Mutating a Minibinder Against an Acyl-CoA Thioesterase

The target is an acyl-CoA thioesterase from Pseudomonadota: MKFTREITVRFEHCDAAGLMFYPRFFGLVNEMVEDWFAALGFSFRQMHLEAKKGVPTVKFDAQFGRPARMGDKLTQTLHMQEIGGASCTLKHEASVDGAPVAQFEQVIVYVDLAGMGPEPWPEPLRKAMAAYQERA

The starting minibinder is: GPVNPLRVAERELEEILAEHPPFQLPDIKEILVSVEAINVEALWPPPSDDDDDRVLLKIIVTIPLLDGSGELRVVREVRRGR

Co-folded model of the target and the binder:
Amino acid sequence: MKFTREITVRFEHCDAAGLMFYPRFFGLVNEMVEDWFAALGFSFRQMHLEAKKGVPTVKFDAQFGRPARMGDKLTQTLHMQEIGGASCTLKHEASVDGAPVAQFEQVIVYVDLAGMGPEPWPEPLRKAMAAYQERA
Amino acid sequence: GPVNPLRVAERELEEILAEHPPFQLPDIKEILVSVEAINVEALWPPPSDDDDDRVLLKIIVTIPLLDGSGELRVVREVRRGR
């Protein structure tokens, strides 16, 4: 399944012409990943402050097409394309009224913030993430 | 704390687009951005503060030229502390 949210494109997202400025999508991607992990039951607060774990991005490819405009309802979707022992590849899509606006491919790694290295996904987390894996 | 590559990429892309504004024509060809962590171990907690000038991120932005003659490709290498 895909993790989905909808946001309204705000004044703060836009350039002087009222078009969503491409760099602002990176903030939306950060929010999307944080919200996804919270929905999995592994909020960033729990991971960073309690467990001292993180999921930094190590590779990110973005493709921007037609612009979104101030006031548009932007639909963001996220799904998992594949998962390794400590890594995960995510596919993001953003659209307005079903028309594509942007898409992203993101690789994140599960790390110990105290020990400075990748660690295997905890089994409960890996299982929860698997619900969002791409099918067919 | 750890470096957030997407926050860094946001700032670099903003600077690149200010220098090379894309045209706002209908059906504008896609702008491509690639971000790769080069020294992955340097992304979370900072190394000791001995003049670390290693490249952390490589950022490549590809912007199609309006006249159809090709594309502009901009490369940024982002370093810690420099």
């Amino acid at each position: 399944m895909k993790f989905t949210r909808e946001i309204t494109v705000r004044f703060e997202h836009c350039d002087a012409a009222g078009l969503m400025f491409y760099p602002r999508f990176f903030g939306l991607v950060n929010e999307m990943v944080e919200d996804w992990f919270a929905a999995l039951g592994f909020s960033f607060r729990q991971m960073h402050l309690e467990a001292k774990k993180g999921v930094p991005t190590v590779k990110f490819d973005a493709q921007f097409g037609r612009p979104a405009r101030m006031g548009d309802k932007l639909t963001q979707t996220l799904h998992m394309q594949e998962i390794g022992g400590a890594s995960c590849t995510l596919k993001h899509e953003a659209s307005v009224d079903g028309a594509p606006v942007a898409q992203f491919e993101q690789v994140i790694v599960y790390v110990d913030l105290a020990g400075m290295g990748p660690e295997p996904w905890p089994e409960p987390l890996r299982k929860a993430m698997a619900a969002y894996q791409e099918r067919a | 704390g750890p470096v957030n590559p997407l926050r860094v990429a946001e700032r670099e892309l903003e600077e690149i687009l200010a220098e090379h504004p894309p045209f706002q024509l209908p059906d504008i060809k896609e702008i491509l951005v690639s971000v790769e962590a080069i020294n992955v171990e340097a992304l979370w907690p900072p190394p000791s503060d001995d003049d670390d000038d290693r490249v952390l991120l490589k950022i490549i932005v590809t912007i199609p030229l309006l006249d159809g003659s090709g594309e502009l490709r901009v490369v940024r290498e982002v370093r810690r502390g420099r």

Nothing here is measured in a lab; every structure and every effect on binding is a computed prediction.

We begin by mutating binder alanine 9 to serine, which is predicted to compromise affinity severely. Ala9, in the first helix, packs against the target's Phe26, whereas the mutant cannot be placed on the target with confidence. A hydroxyl probably fits poorly against this aromatic ring, and serine is also less comfortable in a helix. We keep the starting sequence as the working design.

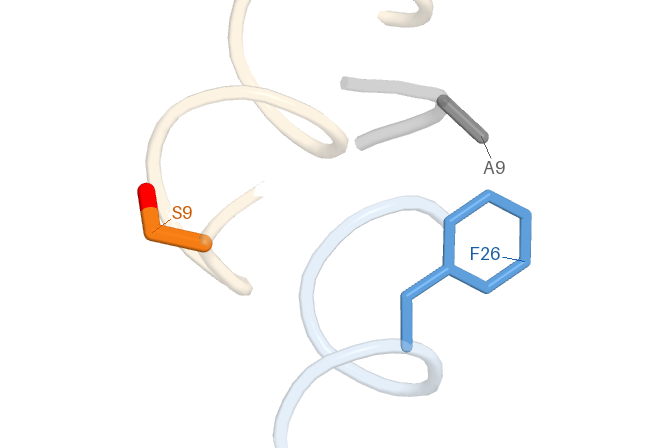
Alanine 9 to serine is overlaid on the earlier pose near target Phe26, with the old side chain gray, the new one orange and the target blue. In every panel, a dashed line is a polar contact in that particular model; the discussion ignores those that don't recur across predictions.

After binder proline 45 to serine, predicted binding moves upward. This loop proline only grazes the target's Met116, and serine makes no lasting contact, but the neighboring binder Trp44 gains packing on target Gly117. A more flexible loop may let the tryptophan settle. Ser45 enters the working design.

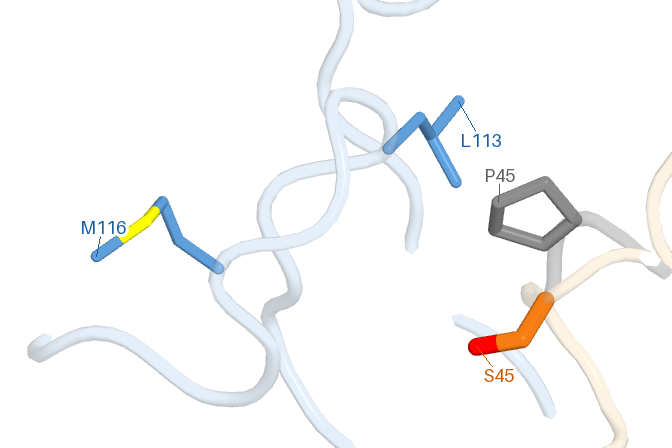
Proline 45 to serine is shown with target Leu113 and Met116.

Next come binder leucine 13 to tryptophan, glutamate 30 to leucine and serine 34 to glutamate. Their expected effect on affinity is strongly detrimental, and no reliable pose emerges. In the working design, Leu13 rests on target Tyr22, Pro23 and Phe26, while binder Glu30 and Ser34 hydrogen-bond to target Gln63 and Asp61, respectively. Crowding, a lost hydrogen bond and repulsion between acids are all plausible, but cannot be separated. None is kept.

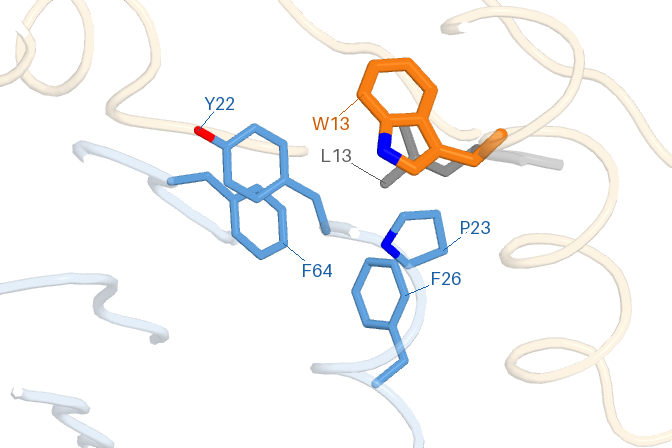
Leucine 13 to tryptophan is overlaid on the earlier pose with target Tyr22, Pro23, Phe26 and Phe64.

For the binder carrying proline 2 to glutamine, asparagine 4 to glutamate and lysine 29 to aspartate, predicted association is on par with the working design. All three lie in loops at the interface's margin. Glu4 gains a hydrogen bond to target Asn30, the other two merely brush the target, and binder Val40 loses its packing on target Val58. The working design stands.

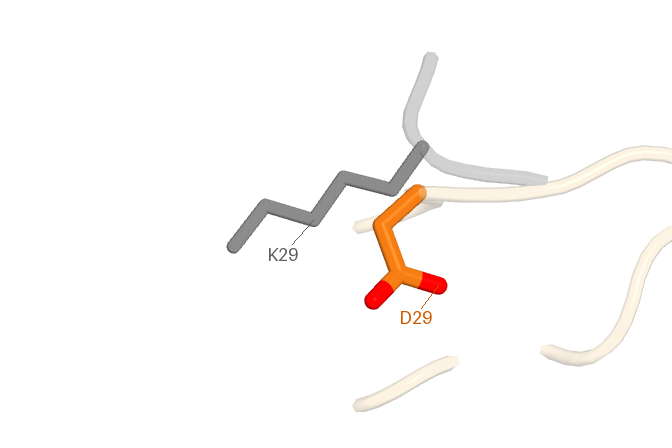
Lysine 29 to aspartate is shown, with no target residue close enough to draw.

Mutating binder valine 33 to tyrosine, alanine 37 to leucine and valine 40 to tryptophan sharply compromises predicted affinity. Positions 33 and 37 belong to a binder strand that pairs with a target strand. Tyr33 still packs on target Phe64 and Trp40 on target Val58, but the backbone hydrogen bonds from binder 33 to target Ala62 and binder 37 to target Val58 vanish. The combined bulk may pry the strands apart. We discard the set.

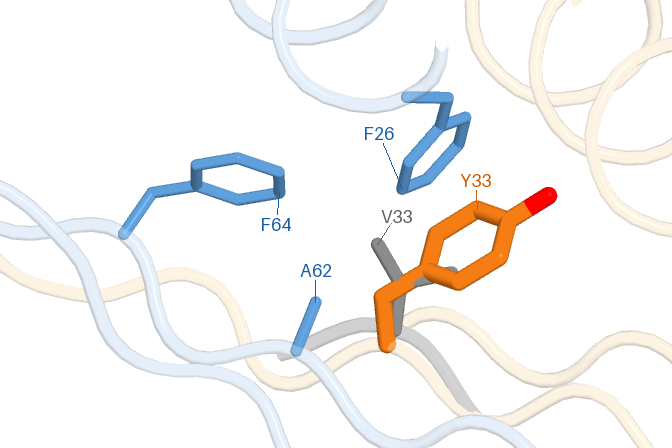
Valine 33 to tyrosine is shown with target Phe26, Ala62 and Phe64.

With binder alanine 9 to glycine, leucine 13 to isoleucine and valine 35 to histidine, modelled binding moves far downward, leaving no trustworthy pose. Glycine removes the methyl that meets target Phe26, isoleucine reshapes another contact with that ring, and histidine puts a polar ring where the binder's backbone pairs with target Phe60. Any of these could be responsible, and none carries forward.

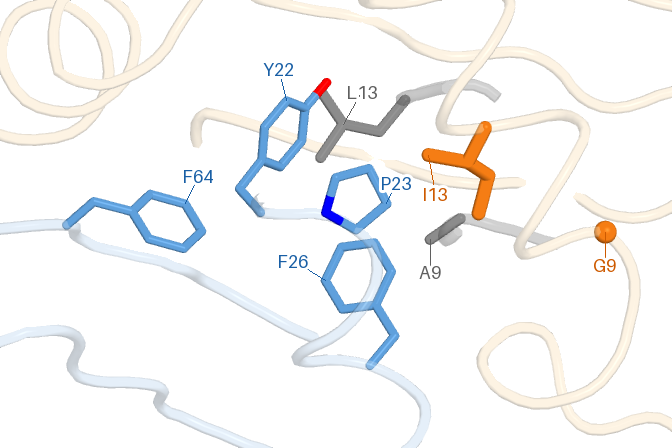
Leucine 13 to isoleucine and alanine 9 to glycine are shown with target Tyr22, Pro23, Phe26 and Phe64.

From binder arginine 7 to valine, no effect on affinity is expected. Both side chains only skim target Asn30 from the first helix, so the charge here seems to matter little. We retain Arg7.

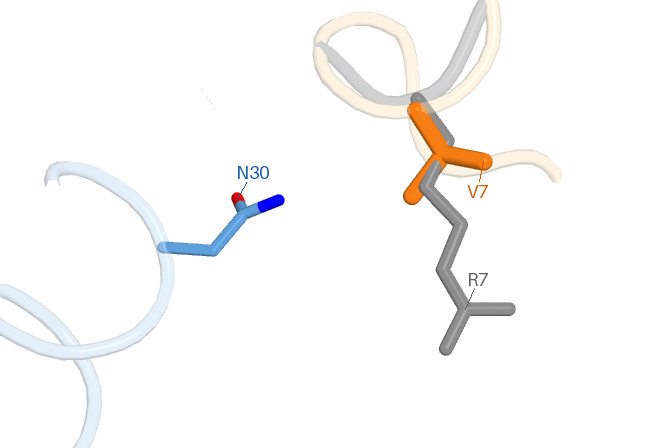
Arginine 7 to valine is shown with target Asn30.

The binder with valine 33 to isoleucine is predicted to associate about as well as the working design. Isoleucine preserves the backbone bond to target Ala62 and the packing on target Phe64, and also reaches target Phe26. Meanwhile binder Glu30 loses its hydrogen bond to target Gln63. One extra carbon on a branched, strand-friendly side chain appears tolerable, but Val33 stays.

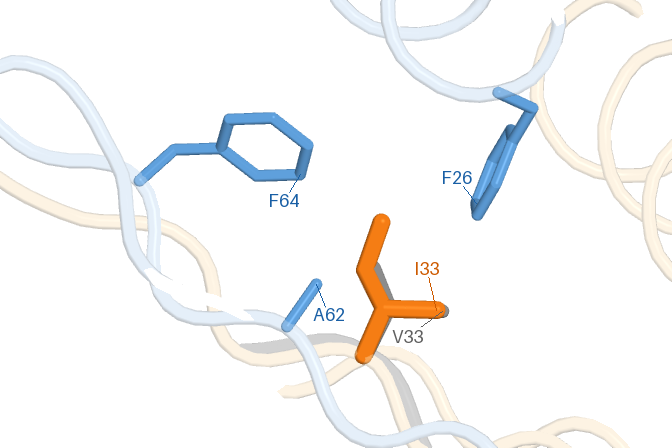
Valine 33 to isoleucine is shown with target Phe26, Ala62 and Phe64.

The binder mutation leucine 17 to phenylalanine boosts predicted affinity. In the working design, this helix leucine packs on target Phe21 and Pro23; phenylalanine covers target Tyr22 as well. Binder Pro22 also meets that tyrosine, although binder Leu13 leaves it and binder Glu10 leaves target Phe26. A broad ring probably complements this patch of aromatics and proline. Phe17 joins the working design.

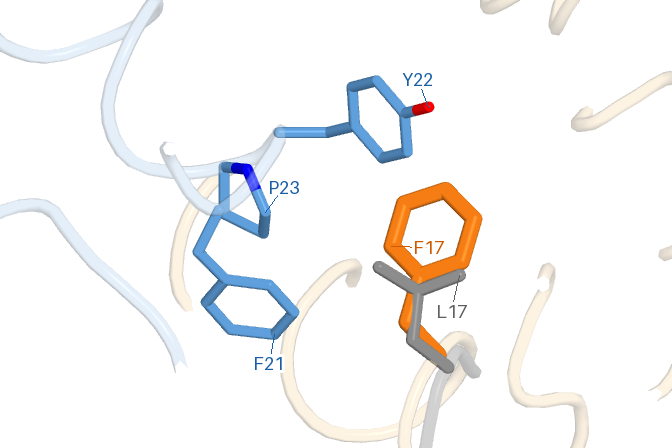
Leucine 17 to phenylalanine is shown with target Phe21, Tyr22 and Pro23.

After binder leucine 32 to glutamate, computed binding moves downward. The strand leucine packs along target Gln63, whereas glutamate only grazes it and target Ala62, and binder Glu30 loses its hydrogen bond to that glutamine. Even a polar residue offers carbons to pack against, and leucine may hold Gln63 in place for its partner. We keep Leu32.

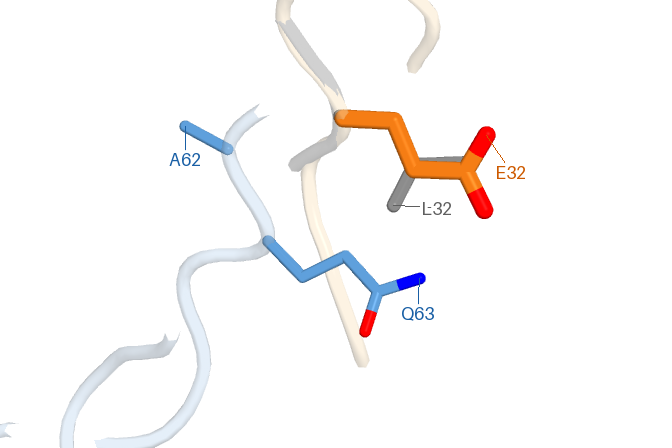
Leucine 32 to glutamate is shown with target Ala62 and Gln63.

For binder serine 34 to asparagine, the expected effect is strongly detrimental. The serine's hydrogen bond to target Asp61 disappears and the pose shifts. Binder Ile31 gives up its backbone bond to target Phe64, and binder Glu36 and Ile38 now pair with target Phe64 and Ala62, respectively. The small hydroxyl seems to help set the strands' register, and Ser34 remains.

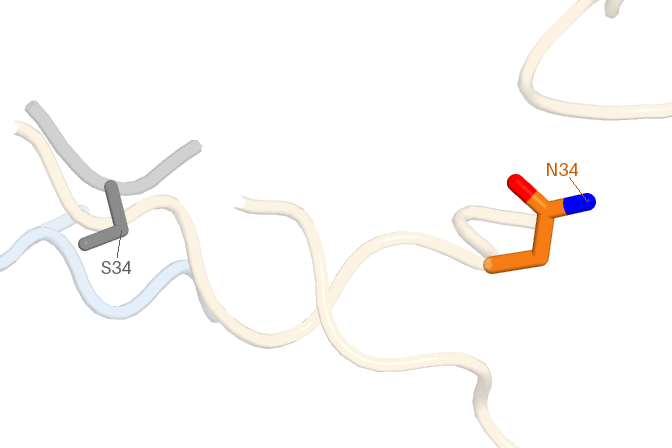
Serine 34 to asparagine is shown with the old binder overlaid on the new pose and no target residue close enough to draw.

With binder glutamate 10 to isoleucine, predicted association is disfavored relative to the working design. The helix glutamate packs on target Pro23 and forms a salt bridge with target Arg24. Isoleucine trades both for target Phe26, which binder Val33 now also touches while binder Leu6 and Ala9 lose it. The new hydrophobic contacts apparently cannot replace what is lost, so Glu10 stays.

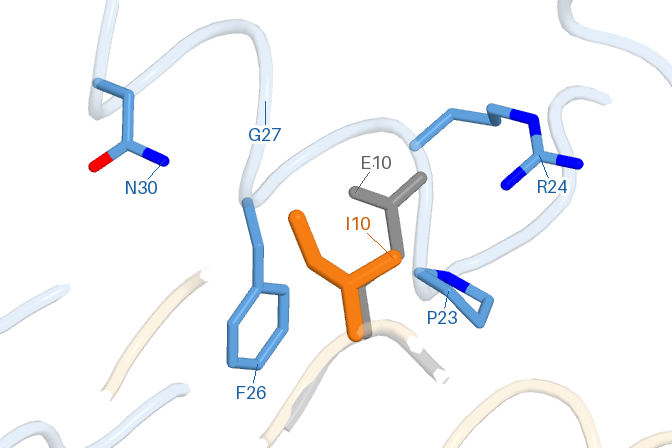
Glutamate 10 to isoleucine is shown with target Pro23, Arg24, Phe26, Gly27 and Asn30.

Mutating binder alanine 37 to tyrosine greatly compromises predicted affinity. Tyrosine keeps the backbone bond and packing with target Val58 and adds target Thr57, which binder Pro5 also reaches. These contacts do not explain the loss, though the ring may strain a site suited to alanine. We reject it.

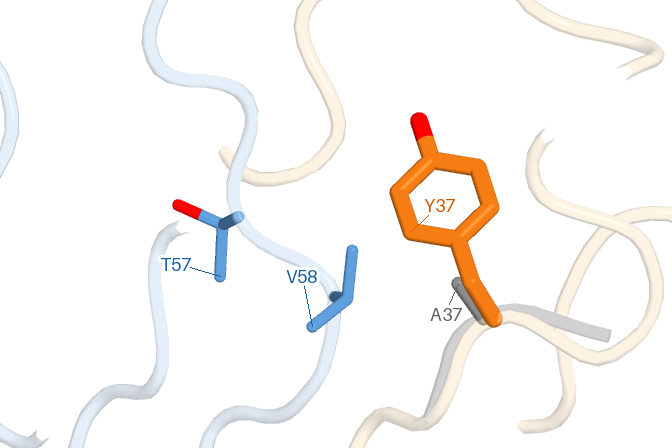
Alanine 37 to tyrosine is shown with target Thr57 and Val58.

After binder lysine 29 to glutamate, isoleucine 38 to leucine and valine 40 to proline, modelled binding moves upward. Loop position 29 still just brushes target Phe64 and Gly65, and position 38 still has no stable contact. In the second helix, Pro40 touches target Val58 more lightly than valine does. The contacts offer no explanation, and no single mutation can take credit. All three enter the working design.

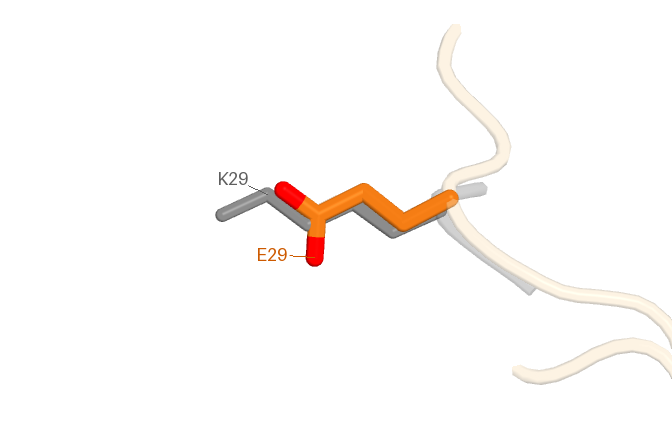
Lysine 29 to glutamate is shown, with no target residue close enough to draw.

The expected effect of binder glutamate 10 to phenylalanine is detrimental. The ring packs on target Pro23 and Arg24 but cannot form a salt bridge. Binder Glu14 also loses its bridge to that arginine, and binder Phe17 loses target Tyr22. Together with the isoleucine mutant, this suggests that position 10 is valued for its negative charge. We keep the glutamate.

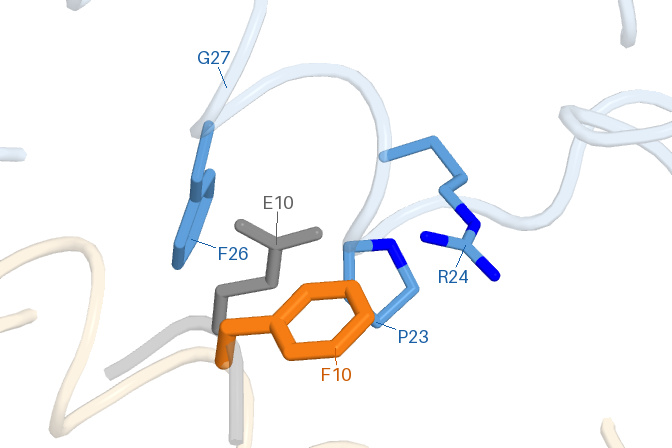
Glutamate 10 to phenylalanine is shown with target Pro23, Arg24, Phe26 and Gly27.

For the binder carrying leucine 43 to glutamate, predicted association is heavily disfavored. This leucine in the second helix lightly touches target Pro56, Thr57 and Val58, while glutamate packs on Pro56. The contacts alone do not account for the drop; placing a charge against a largely nonpolar surface may be costly. Leu43 remains.

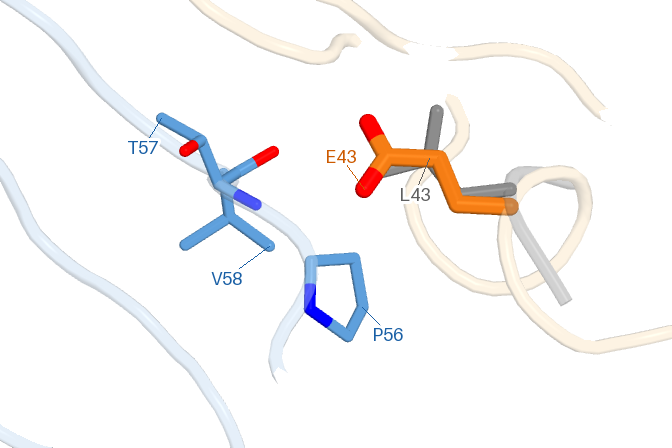
Leucine 43 to glutamate is shown with target Pro56, Thr57 and Val58.

Mutating binder valine 3 to isoleucine, asparagine 4 to leucine and isoleucine 31 to glutamine severely compromises predicted affinity. The first two positions have little contact to lose. Ile31, however, packs on target Tyr22 and Phe64 and bonds to the latter's backbone, whereas Gln31 only skims target Asp61, Ala62 and Gln63. Binder Glu30 and Val33 lose their hold on target Gln63 and Phe64, respectively. Losing the hydrophobic anchor is the likeliest cause, though it is not tested alone. The working design is unchanged.

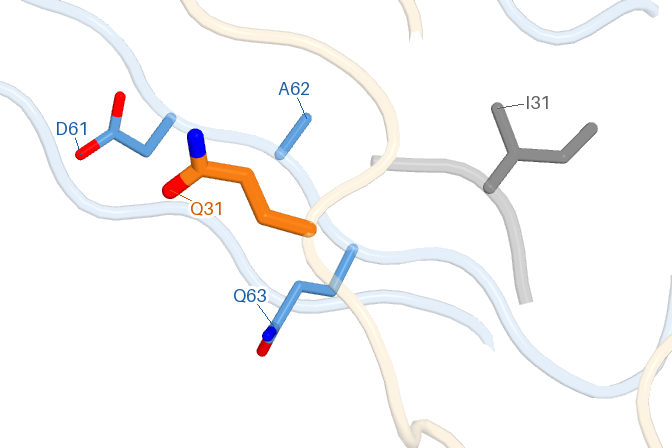
Isoleucine 31 to glutamine is shown with target Asp61, Ala62 and Gln63, the old binder overlaid on the new pose.

With binder valine 33 to tyrosine on its own, predicted binding moves far downward. The backbone bond to target Ala62 survives, but the side chain leaves target Phe64 for Phe26, Phe60 and Ala62. Binder Ala9 loses target Phe26 as binder Glu10 gains it. Since isoleucine is tolerated here, tyrosine is probably too large or too polar for the space. We keep Val33.

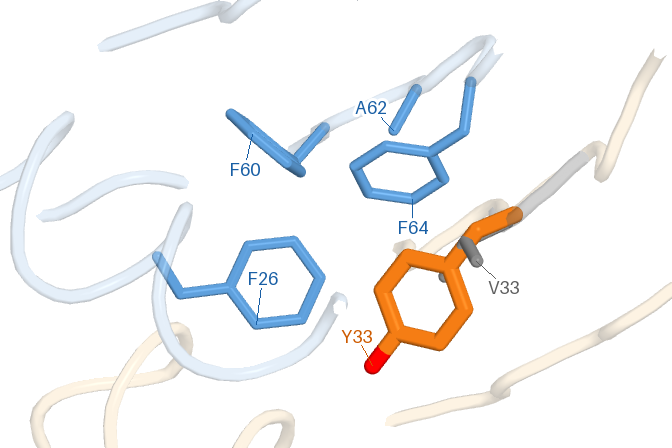
Valine 33 to tyrosine is shown with target Phe26, Phe60, Ala62 and Phe64.

For binder glutamate 10 to arginine, isoleucine 31 to lysine and leucine 32 to methionine, the expected effect is strongly detrimental, with no dependable pose. Arginine would face a like charge in target Arg24, lysine would bring a charge against target Tyr22 and Phe64, and methionine would alter the packing on target Gln63. Their shares cannot be separated, and none is adopted.

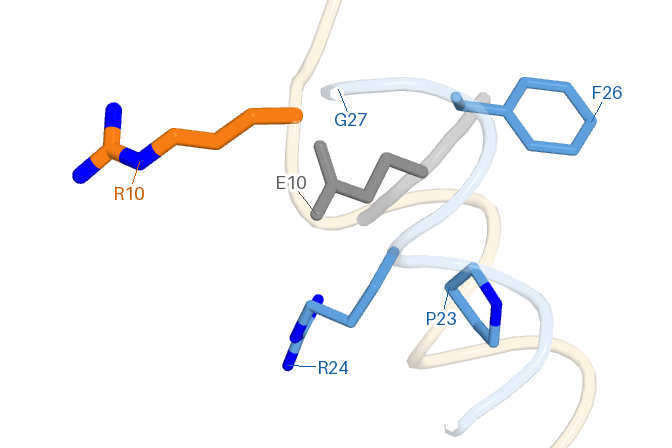
Glutamate 10 to arginine is overlaid on the earlier pose with target Pro23, Arg24, Phe26 and Gly27.

The best design overall carries leucine 17 to phenylalanine, lysine 29 to glutamate, isoleucine 38 to leucine, valine 40 to proline and proline 45 to serine. It is predicted to bind far better than the start, with a confidently modelled interface. Its sequence is: GPVNPLRVAERELEEIFAEHPPFQLPDIEEILVSVEALNPEALWSPPSDDDDDRVLLKIIVTIPLLDGSGELRVVREVRRGR

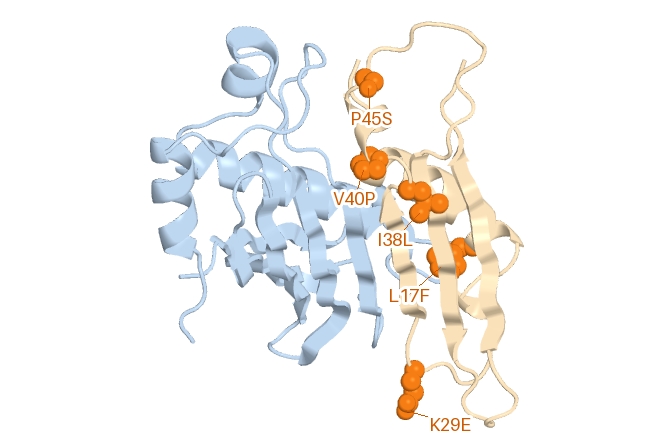
The whole complex shows the target in pale blue, the binder in pale orange and the mutated side chains as orange spheres.

The predictions favor a binder that meets this target with a helix and a paired strand. On the binder's helix, they favor leucines at 6 and 13 and a small alanine at 9 around target Phe26, an aromatic ring at 17 over target Phe21, Tyr22 and Pro23, and glutamates at 10 and 14 facing target Arg24.

On the binder's strand, positions 31, 33, 35 and 37 pair by their backbones with target Phe64, Ala62, Phe60 and Val58. The favored binder side chains are isoleucine at 31, leucine at 32, valine or isoleucine at 33, serine at 34 for target Asp61, and alanine at 37. Beyond the strand, binder Trp44 covers target Pro56, Val111, Gly117 and Pro118, with leucine preferred before it and serine after.

The predictions disfavor serine at binder position 9, loss of the acid at 10, glutamate at 32 or 43, tyrosine at 33 or 37, and asparagine at 34, and they probably disfavor a polar residue at 31 too.